Shaping a minibinder for a DUF6948 domain-containing protein

The site on this DUF6948 domain-containing protein from Paracoccaceae mixes small and branched nonpolar side chains with exposed backbone and charges of both signs. A binder has to displace water from that surface while leaving its polar groups with suitable partners. Here a 75-residue minibinder meets the site with two of its helices.

Target sequence: MGDTAEKNKPVNFADPEWDGRLQIVLIRCYASGVHVGGLVRRDGREVVLANARRLWRWHTGGAGISLSEVSLTGIDRYRSRICAVVPKITLLDALEVIPMSDEAVASVMGAAVYKP

Starting binder sequence: GSEEPDSEEEKQRVNIAINILISSYERRGLSKKKLRKILRGFEDIERKYGKYMAKTLRKRGQTKLLEKIEEVKSE

Folding the sequences together gives this model.
């Protein structure tokens, strides 16, 4: 009964039954902004993310704006604006795929939802 | 915090936090220092939903993780 259908469930790391293994990355796009989510697939500049959040505005500690620093240590919650979770997004113009530290992931994914 | 998430959006945000905590703990026996840094990232969620998070971790059999979280928070 542990058949192929269970192994082929869509990736969704918001699901309480999710089994834990998806690399969480920060993606900078040419025109589509900045996103953090679980890397489902990458093919050239096409990136599919699960449970992605757009960084509408990002700051690091001390008013910095480096995305490299965001990927290592996270964001300043007061100055940053992080959009709601989108279950799946396909980005068509990705320029940078940056793996994130666990601390940075928690910083970004723990942020309150910015509603413009 | 004693609030419970009441929208799907907030439920997803809280569930993501719980799953990241579980995944981080299971991957490599999370040190107290590293757990403290991760918990700092979820402090706004914990401030609102801390009791709900603890209850959920217990329901999912994550008693040891919950104990470690409580240890770190009391230090």

All structures and outcomes here come from computer prediction, and none is measured in an experiment. Each variant makes one replacement in the current lead, the best design so far, and is compared with it.

1. What does R13K do in the first helix of the starting binder? It is predicted to impair binding. Arg13 hydrogen-bonds to the target backbone at Gly110 and Ala111 and rests against Ala111, whereas lysine finds no lasting partner. Salt bridges from binder Glu9 to target Lys115 and from binder Asp44 to target Arg77 also disappear, so the cost may extend beyond position 13.

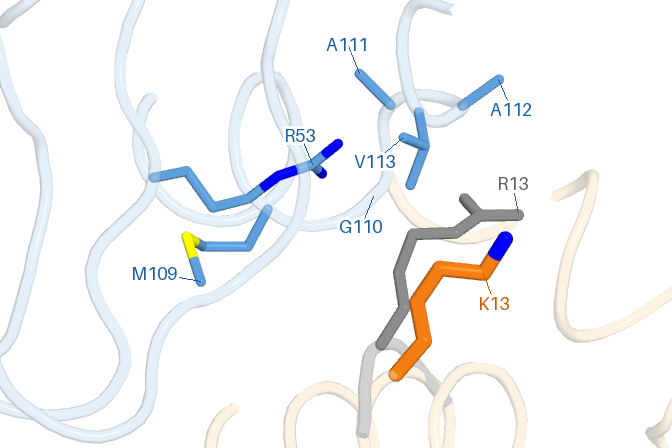
R13K, with the old side chain in gray, the new one in orange and target residues, including Gly110 and Ala111, in blue. Throughout, dashed lines are the polar contacts of just the one model drawn; the description keeps to bonds found in a majority of the models.

2. How does F42N, in the second helix, fare? This replacement is predicted to impair binding severely. The ring of Phe42 lies against target Ala106 and Gly110, and with asparagine the binder cannot be placed reliably. A small polar amide is probably a poor cover for the shallow surface these residues form.

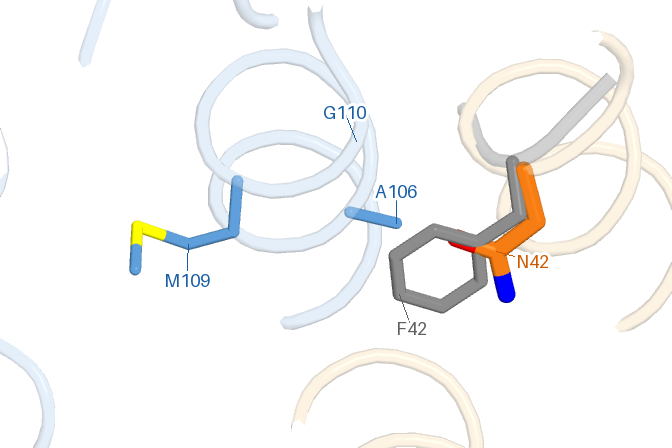
F42N beside target Ala106, Met109 and Gly110.

3. What happens when N19L trades an amide for a hydrocarbon in the first helix? Predicted binding is essentially unchanged. Leucine keeps the contact with target Trp18 but cannot make asparagine's hydrogen bonds to the backbone of target Phe13 and Asp15. Binder Ile20 now meets target Ile24, which may offset the loss. Asn19 stays.

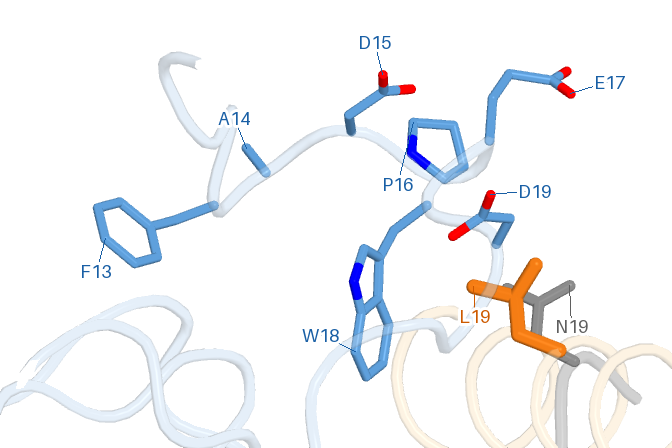
N19L with target Phe13, Asp15, Trp18 and their neighbors.

4. What comes of placing a large ring early in the first helix with E9W? The variant is predicted to impair binding. Like glutamate, tryptophan touches target Ala84 and Val113, but it forms no salt bridge with target Lys115. Binder Lys34 also loses its packing against target Asp102. The cost could come from the missing charge or from accommodating the ring.

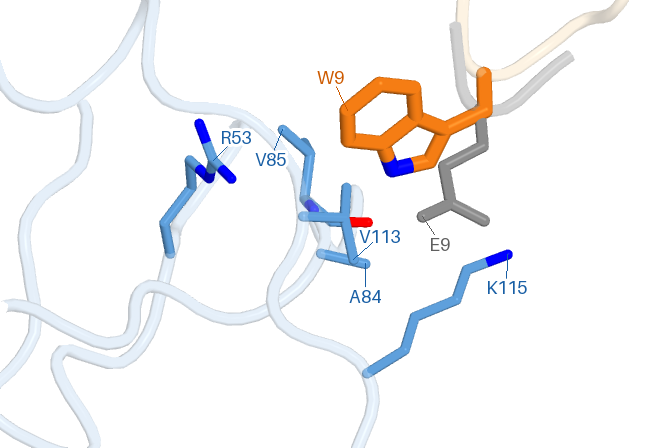
E9W near target Ala84, Val113 and Lys115.

5. How does the second helix take an acid, through F42E? The replacement is predicted to impair binding greatly. The phenyl ring that covers target Ala106 and Gly110 is gone, and no dependable bound arrangement emerges. Burying a carboxylate there would probably strip away its water without supplying a partner.

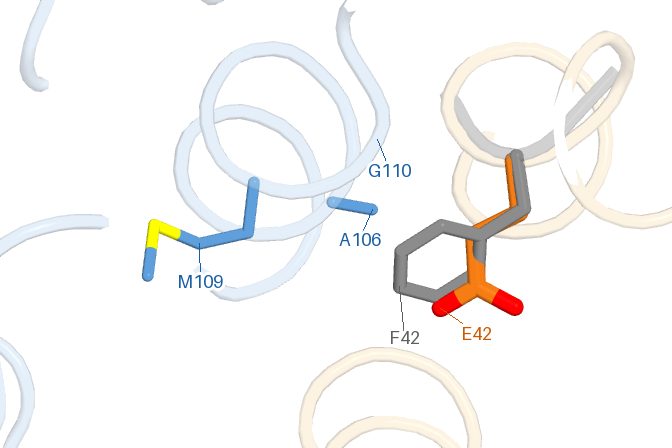
F42E alongside target Ala106, Met109 and Gly110.

6. And what of a larger aromatic group, F42W? This too is predicted to impair binding sharply. Tryptophan keeps the contact with target Ala106 but loses Gly110, and binder Ile16 parts from target Val85. Aromatic character is evidently not enough, and the bigger ring may shift how the binder sits.

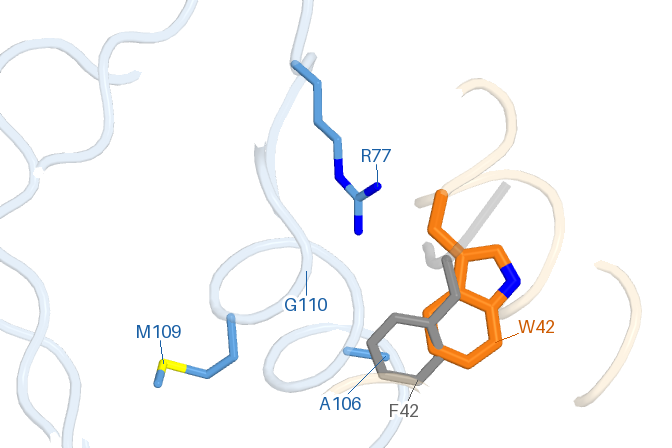
F42W among target Arg77, Ala106, Met109 and Gly110.

7. What follows when G41M adds a side chain one position earlier? It is predicted to impair binding by a wide margin. Met41 retains glycine's backbone hydrogen bond to target Arg77 and adds packing against target Arg77, Ala106 and Ser107. However, binder Asp44 loses its salt bridge to Arg77, and binder Arg13 and Ile45 stop resting on target Ala111 and Gly110, respectively. The added bulk may wedge the surfaces apart.

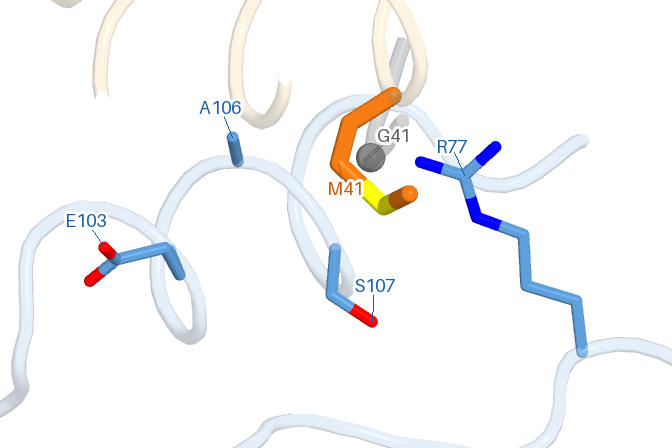
G41M with target Arg77, Ala106 and Ser107.

8. Does E26M, in the first helix, make a difference? Binding is predicted to stay about the same. Neither glutamate nor methionine stays in touch with the target, which probably explains the indifference, although binder Asn15 picks up a contact with target Ala14. The starting design remains the current lead.

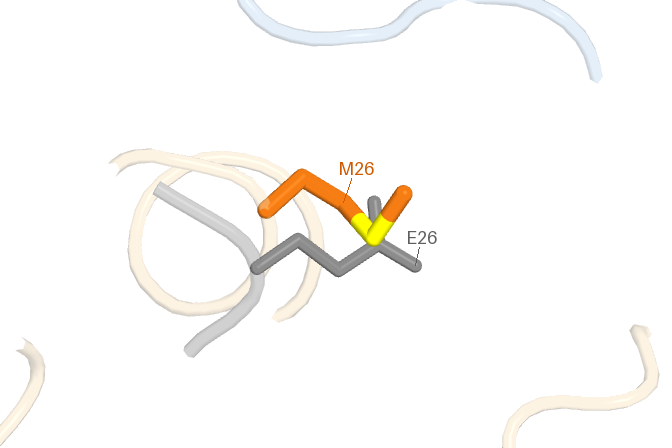
E26M, with no target residue near enough to be drawn.

9. What is the effect of moving a methyl branch in the second helix with I38L? The change is predicted to impair binding. Ile38 touches target Asp102 and Ala106, while leucine reaches only Asp102. Since the side chains are isomers, shape is the likely cause, and a new contact between binder Ile20 and target Ile24 does not make up for it.

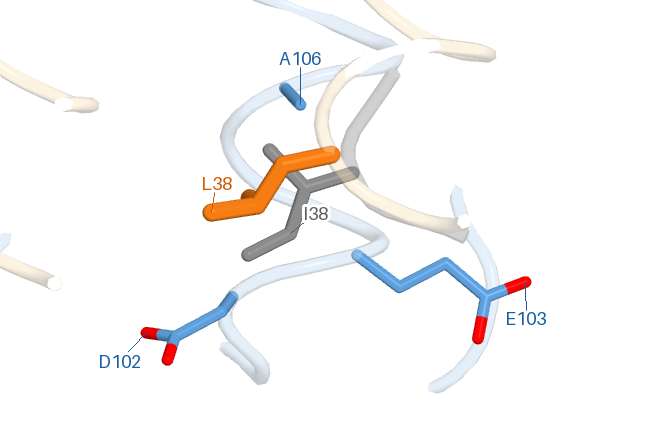
I38L next to target Asp102, Glu103 and Ala106.

10. How does the first helix respond to S24M? This variant is predicted to improve binding, and it becomes the current lead. Serine only grazes target Asp102, whereas methionine settles against both Asp102 and Val105, plausibly filling a gap with its long nonpolar chain. Binder Arg13 gains contact with target Ala112, and binder Asn19 gains a hydrogen bond to the backbone of target Pro16. In exchange, binder Ile16 leaves target Met109 and binder Ile45 leaves target Gly110.

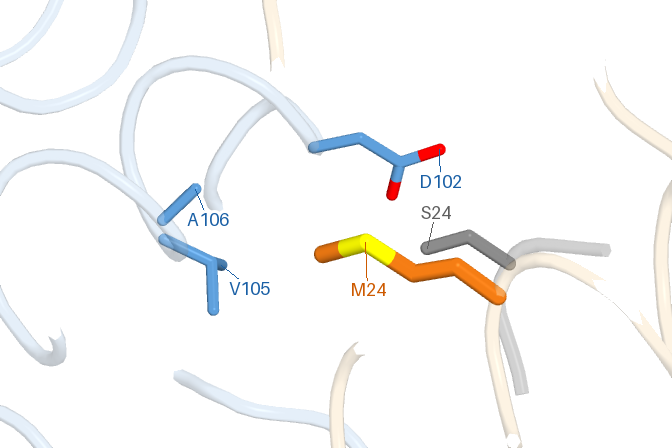
S24M beside target Asp102, Val105 and Ala106.

11. What does R13K do with Met24 in the binder? This time predicted binding hardly moves. Lysine again gives up the hydrogen bonds to the backbone of target Gly110 and Ala111, and merely brushes the nearby surface. Support from Met24 may make those bonds less important, which suggests that the cost of a replacement depends on the rest of the design. Arg13 is retained.

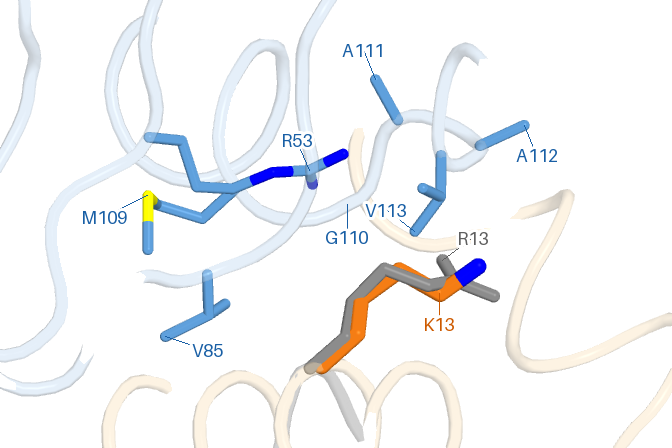
R13K amid target Arg53, Gly110, Ala111 and Ala112.

12. What about exchanging one positive group for another in the second helix, with K37R? No clear change in binding is predicted. Arginine keeps lysine's contact with target Glu103 and adds a salt bridge to it, but the bridge between binder Arg60 and target Glu17 is lost. These changes may cancel, and the replacement is not kept.

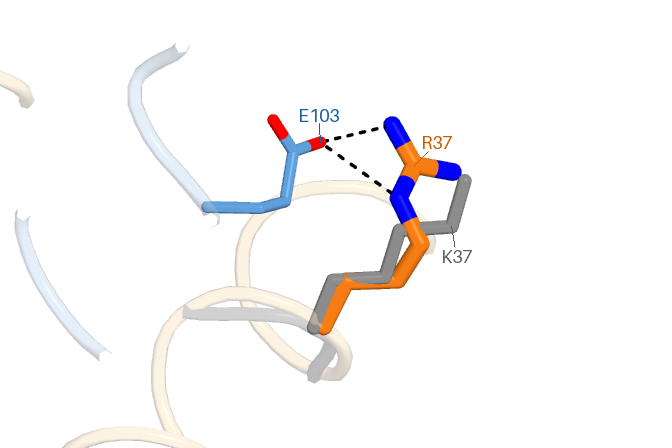
K37R with target Glu103.

13. What happens when I16K brings a charge into the first helix? The variant is predicted to bind about as well as the current lead, which stays in place. Lysine keeps isoleucine's contact with target Asn51 but loses Val85. Binder Ile20 also loses target Val105, while binder Arg13 gains target Arg53. Lysine's hydrocarbon stem may partly stand in for isoleucine.

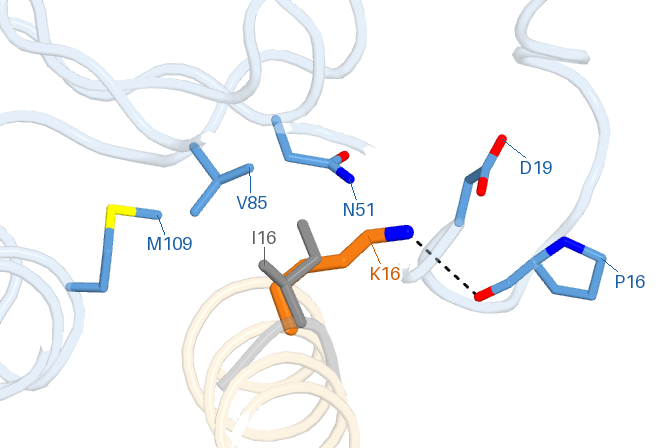
I16K near target Asn51, Val85 and Met109.

14. How does R13Q, which removes a charge from the first helix, compare? It leaves predicted binding much as it is. Glutamine still hydrogen-bonds to the backbone of target Ala111, but lacks arginine's bond to Gly110 and its packing against Ala111 and Ala112. A positive charge here seems dispensable once the binder has Met24, though the current lead keeps arginine.

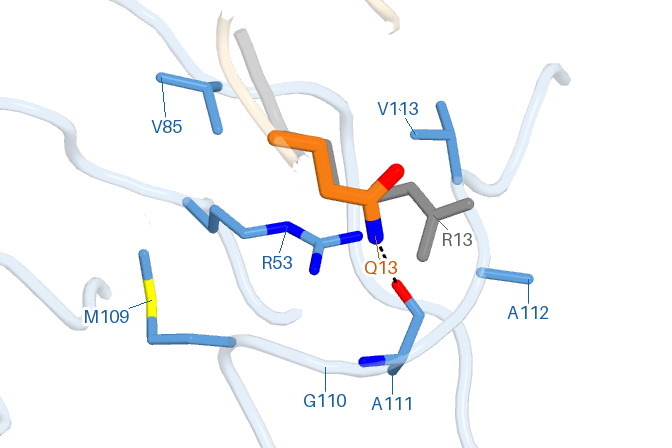
R13Q alongside target Gly110, Ala111 and Ala112.

15. What does a small branched side chain, F42V, do in the second helix? It is predicted to impair binding. Valine touches target Ala106 but seems too short to cover Gly110 as phenylalanine does. The first helix is affected too, as binder Asn19 and Ser23 lose their hydrogen bonds to the target backbone at Pro16 and Gly20.

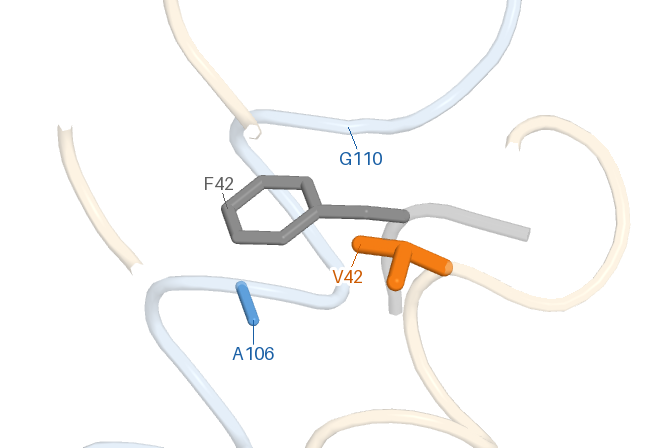
F42V beside target Ala106 and Gly110.

16. Does reversing a charge in the first helix with E9R matter? Predicted binding holds level. Arginine stays against target Ala84 but gives up glutamate's contact with target Val113 and its salt bridge to target Lys115. That ion pair apparently contributes little in the current lead, which is left unchanged.

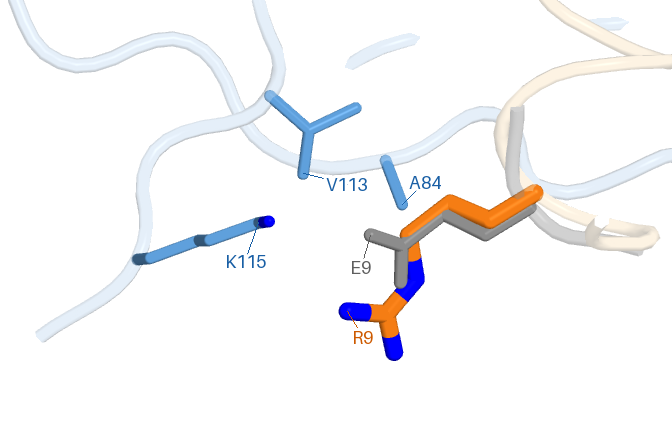
E9R with target Ala84, Val113 and Lys115.

17. What does E9Y bring to the same position? Its predicted effect on binding is negligible, and it is not carried forward. Tyrosine holds none of glutamate's contacts with target Ala84, Val113 and Lys115. The contacts do not explain why tryptophan carries a cost and tyrosine does not, although the tryptophan variant lacks binder Met24.

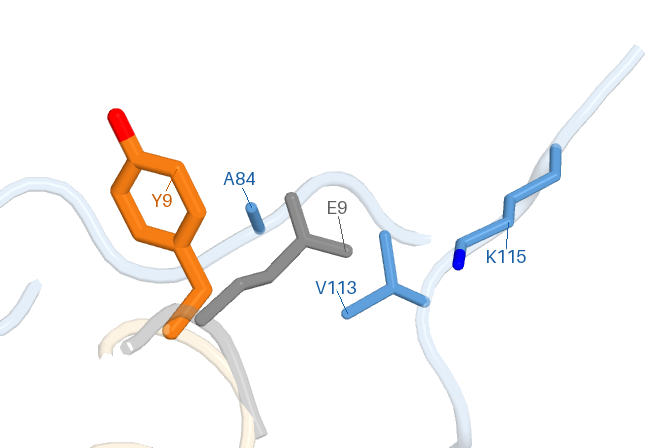
E9Y next to target Ala84, Val113 and Lys115.

18. What results from moving a methyl branch in the first helix with I16L? The replacement is predicted to improve binding and is kept. Leucine preserves isoleucine's contacts with target Asn51 and Val85 and also reaches target Met109, while binder Arg13 gains contact with target Arg53. Branching farther from the backbone probably suits this largely nonpolar patch.

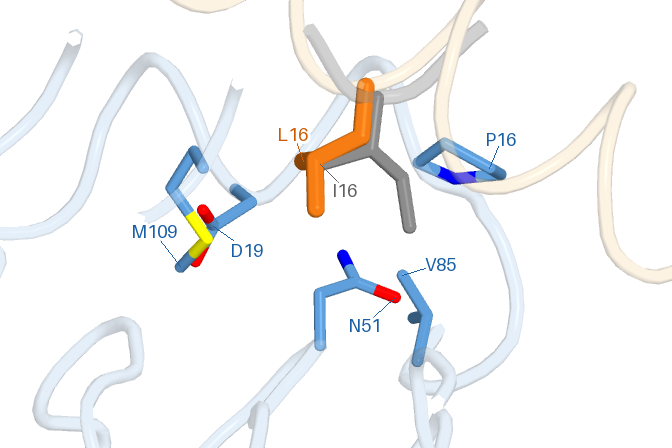
I16L among target Asn51, Val85 and Met109.

The best design overall carries S24M and I16L, which together are predicted to improve binding greatly over the start.

Final binder sequence: GSEEPDSEEEKQRVNLAINILISMYERRGLSKKKLRKILRGFEDIERKYGKYMAKTLRKRGQTKLLEKIEEVKSE

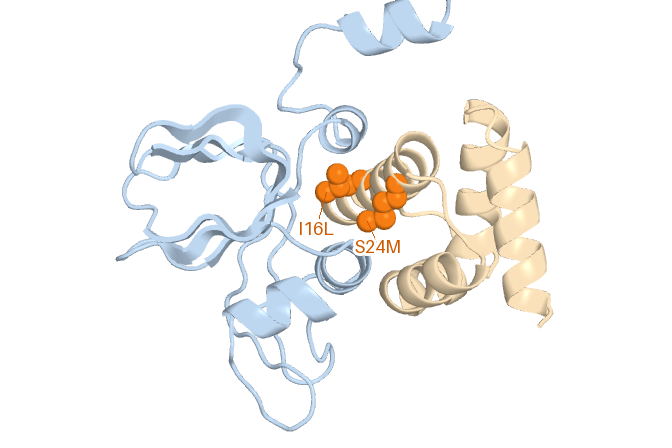
The whole final complex, with the target in pale blue, the binder in pale orange and the side chains changed by I16L and S24M as orange spheres.

The predictions favor nonpolar side chains of closely matched shape. On the binder's first helix, that means leucine at 16 against target Asn51, Val85 and Met109, and methionine at 24 against target Asp102 and Val105. Between them, binder Ile20, never varied, meets target Ile24, Val105 and Met109. On the second helix, they favor phenylalanine at 42 over target Ala106 and Gly110, glycine rather than methionine at 41, and isoleucine rather than leucine at 38.

The polar positions tested look more forgiving. Binder Arg13 and Asn19 hydrogen-bond to the target backbone and binder Glu9 pairs with target Lys115, yet position 19 tolerates leucine, and positions 9 and 13 tolerate the replacements tried with Met24 present. The final salt bridges from binder Arg28 and Lys34 to target Asp102, and from binder Arg60 to target Glu17, are not tested directly. Above all, the predictions argue against bulk at 41 and against polar, charged, smaller or larger substitutes for Phe42, and they show little reward for an extra contact that costs others elsewhere.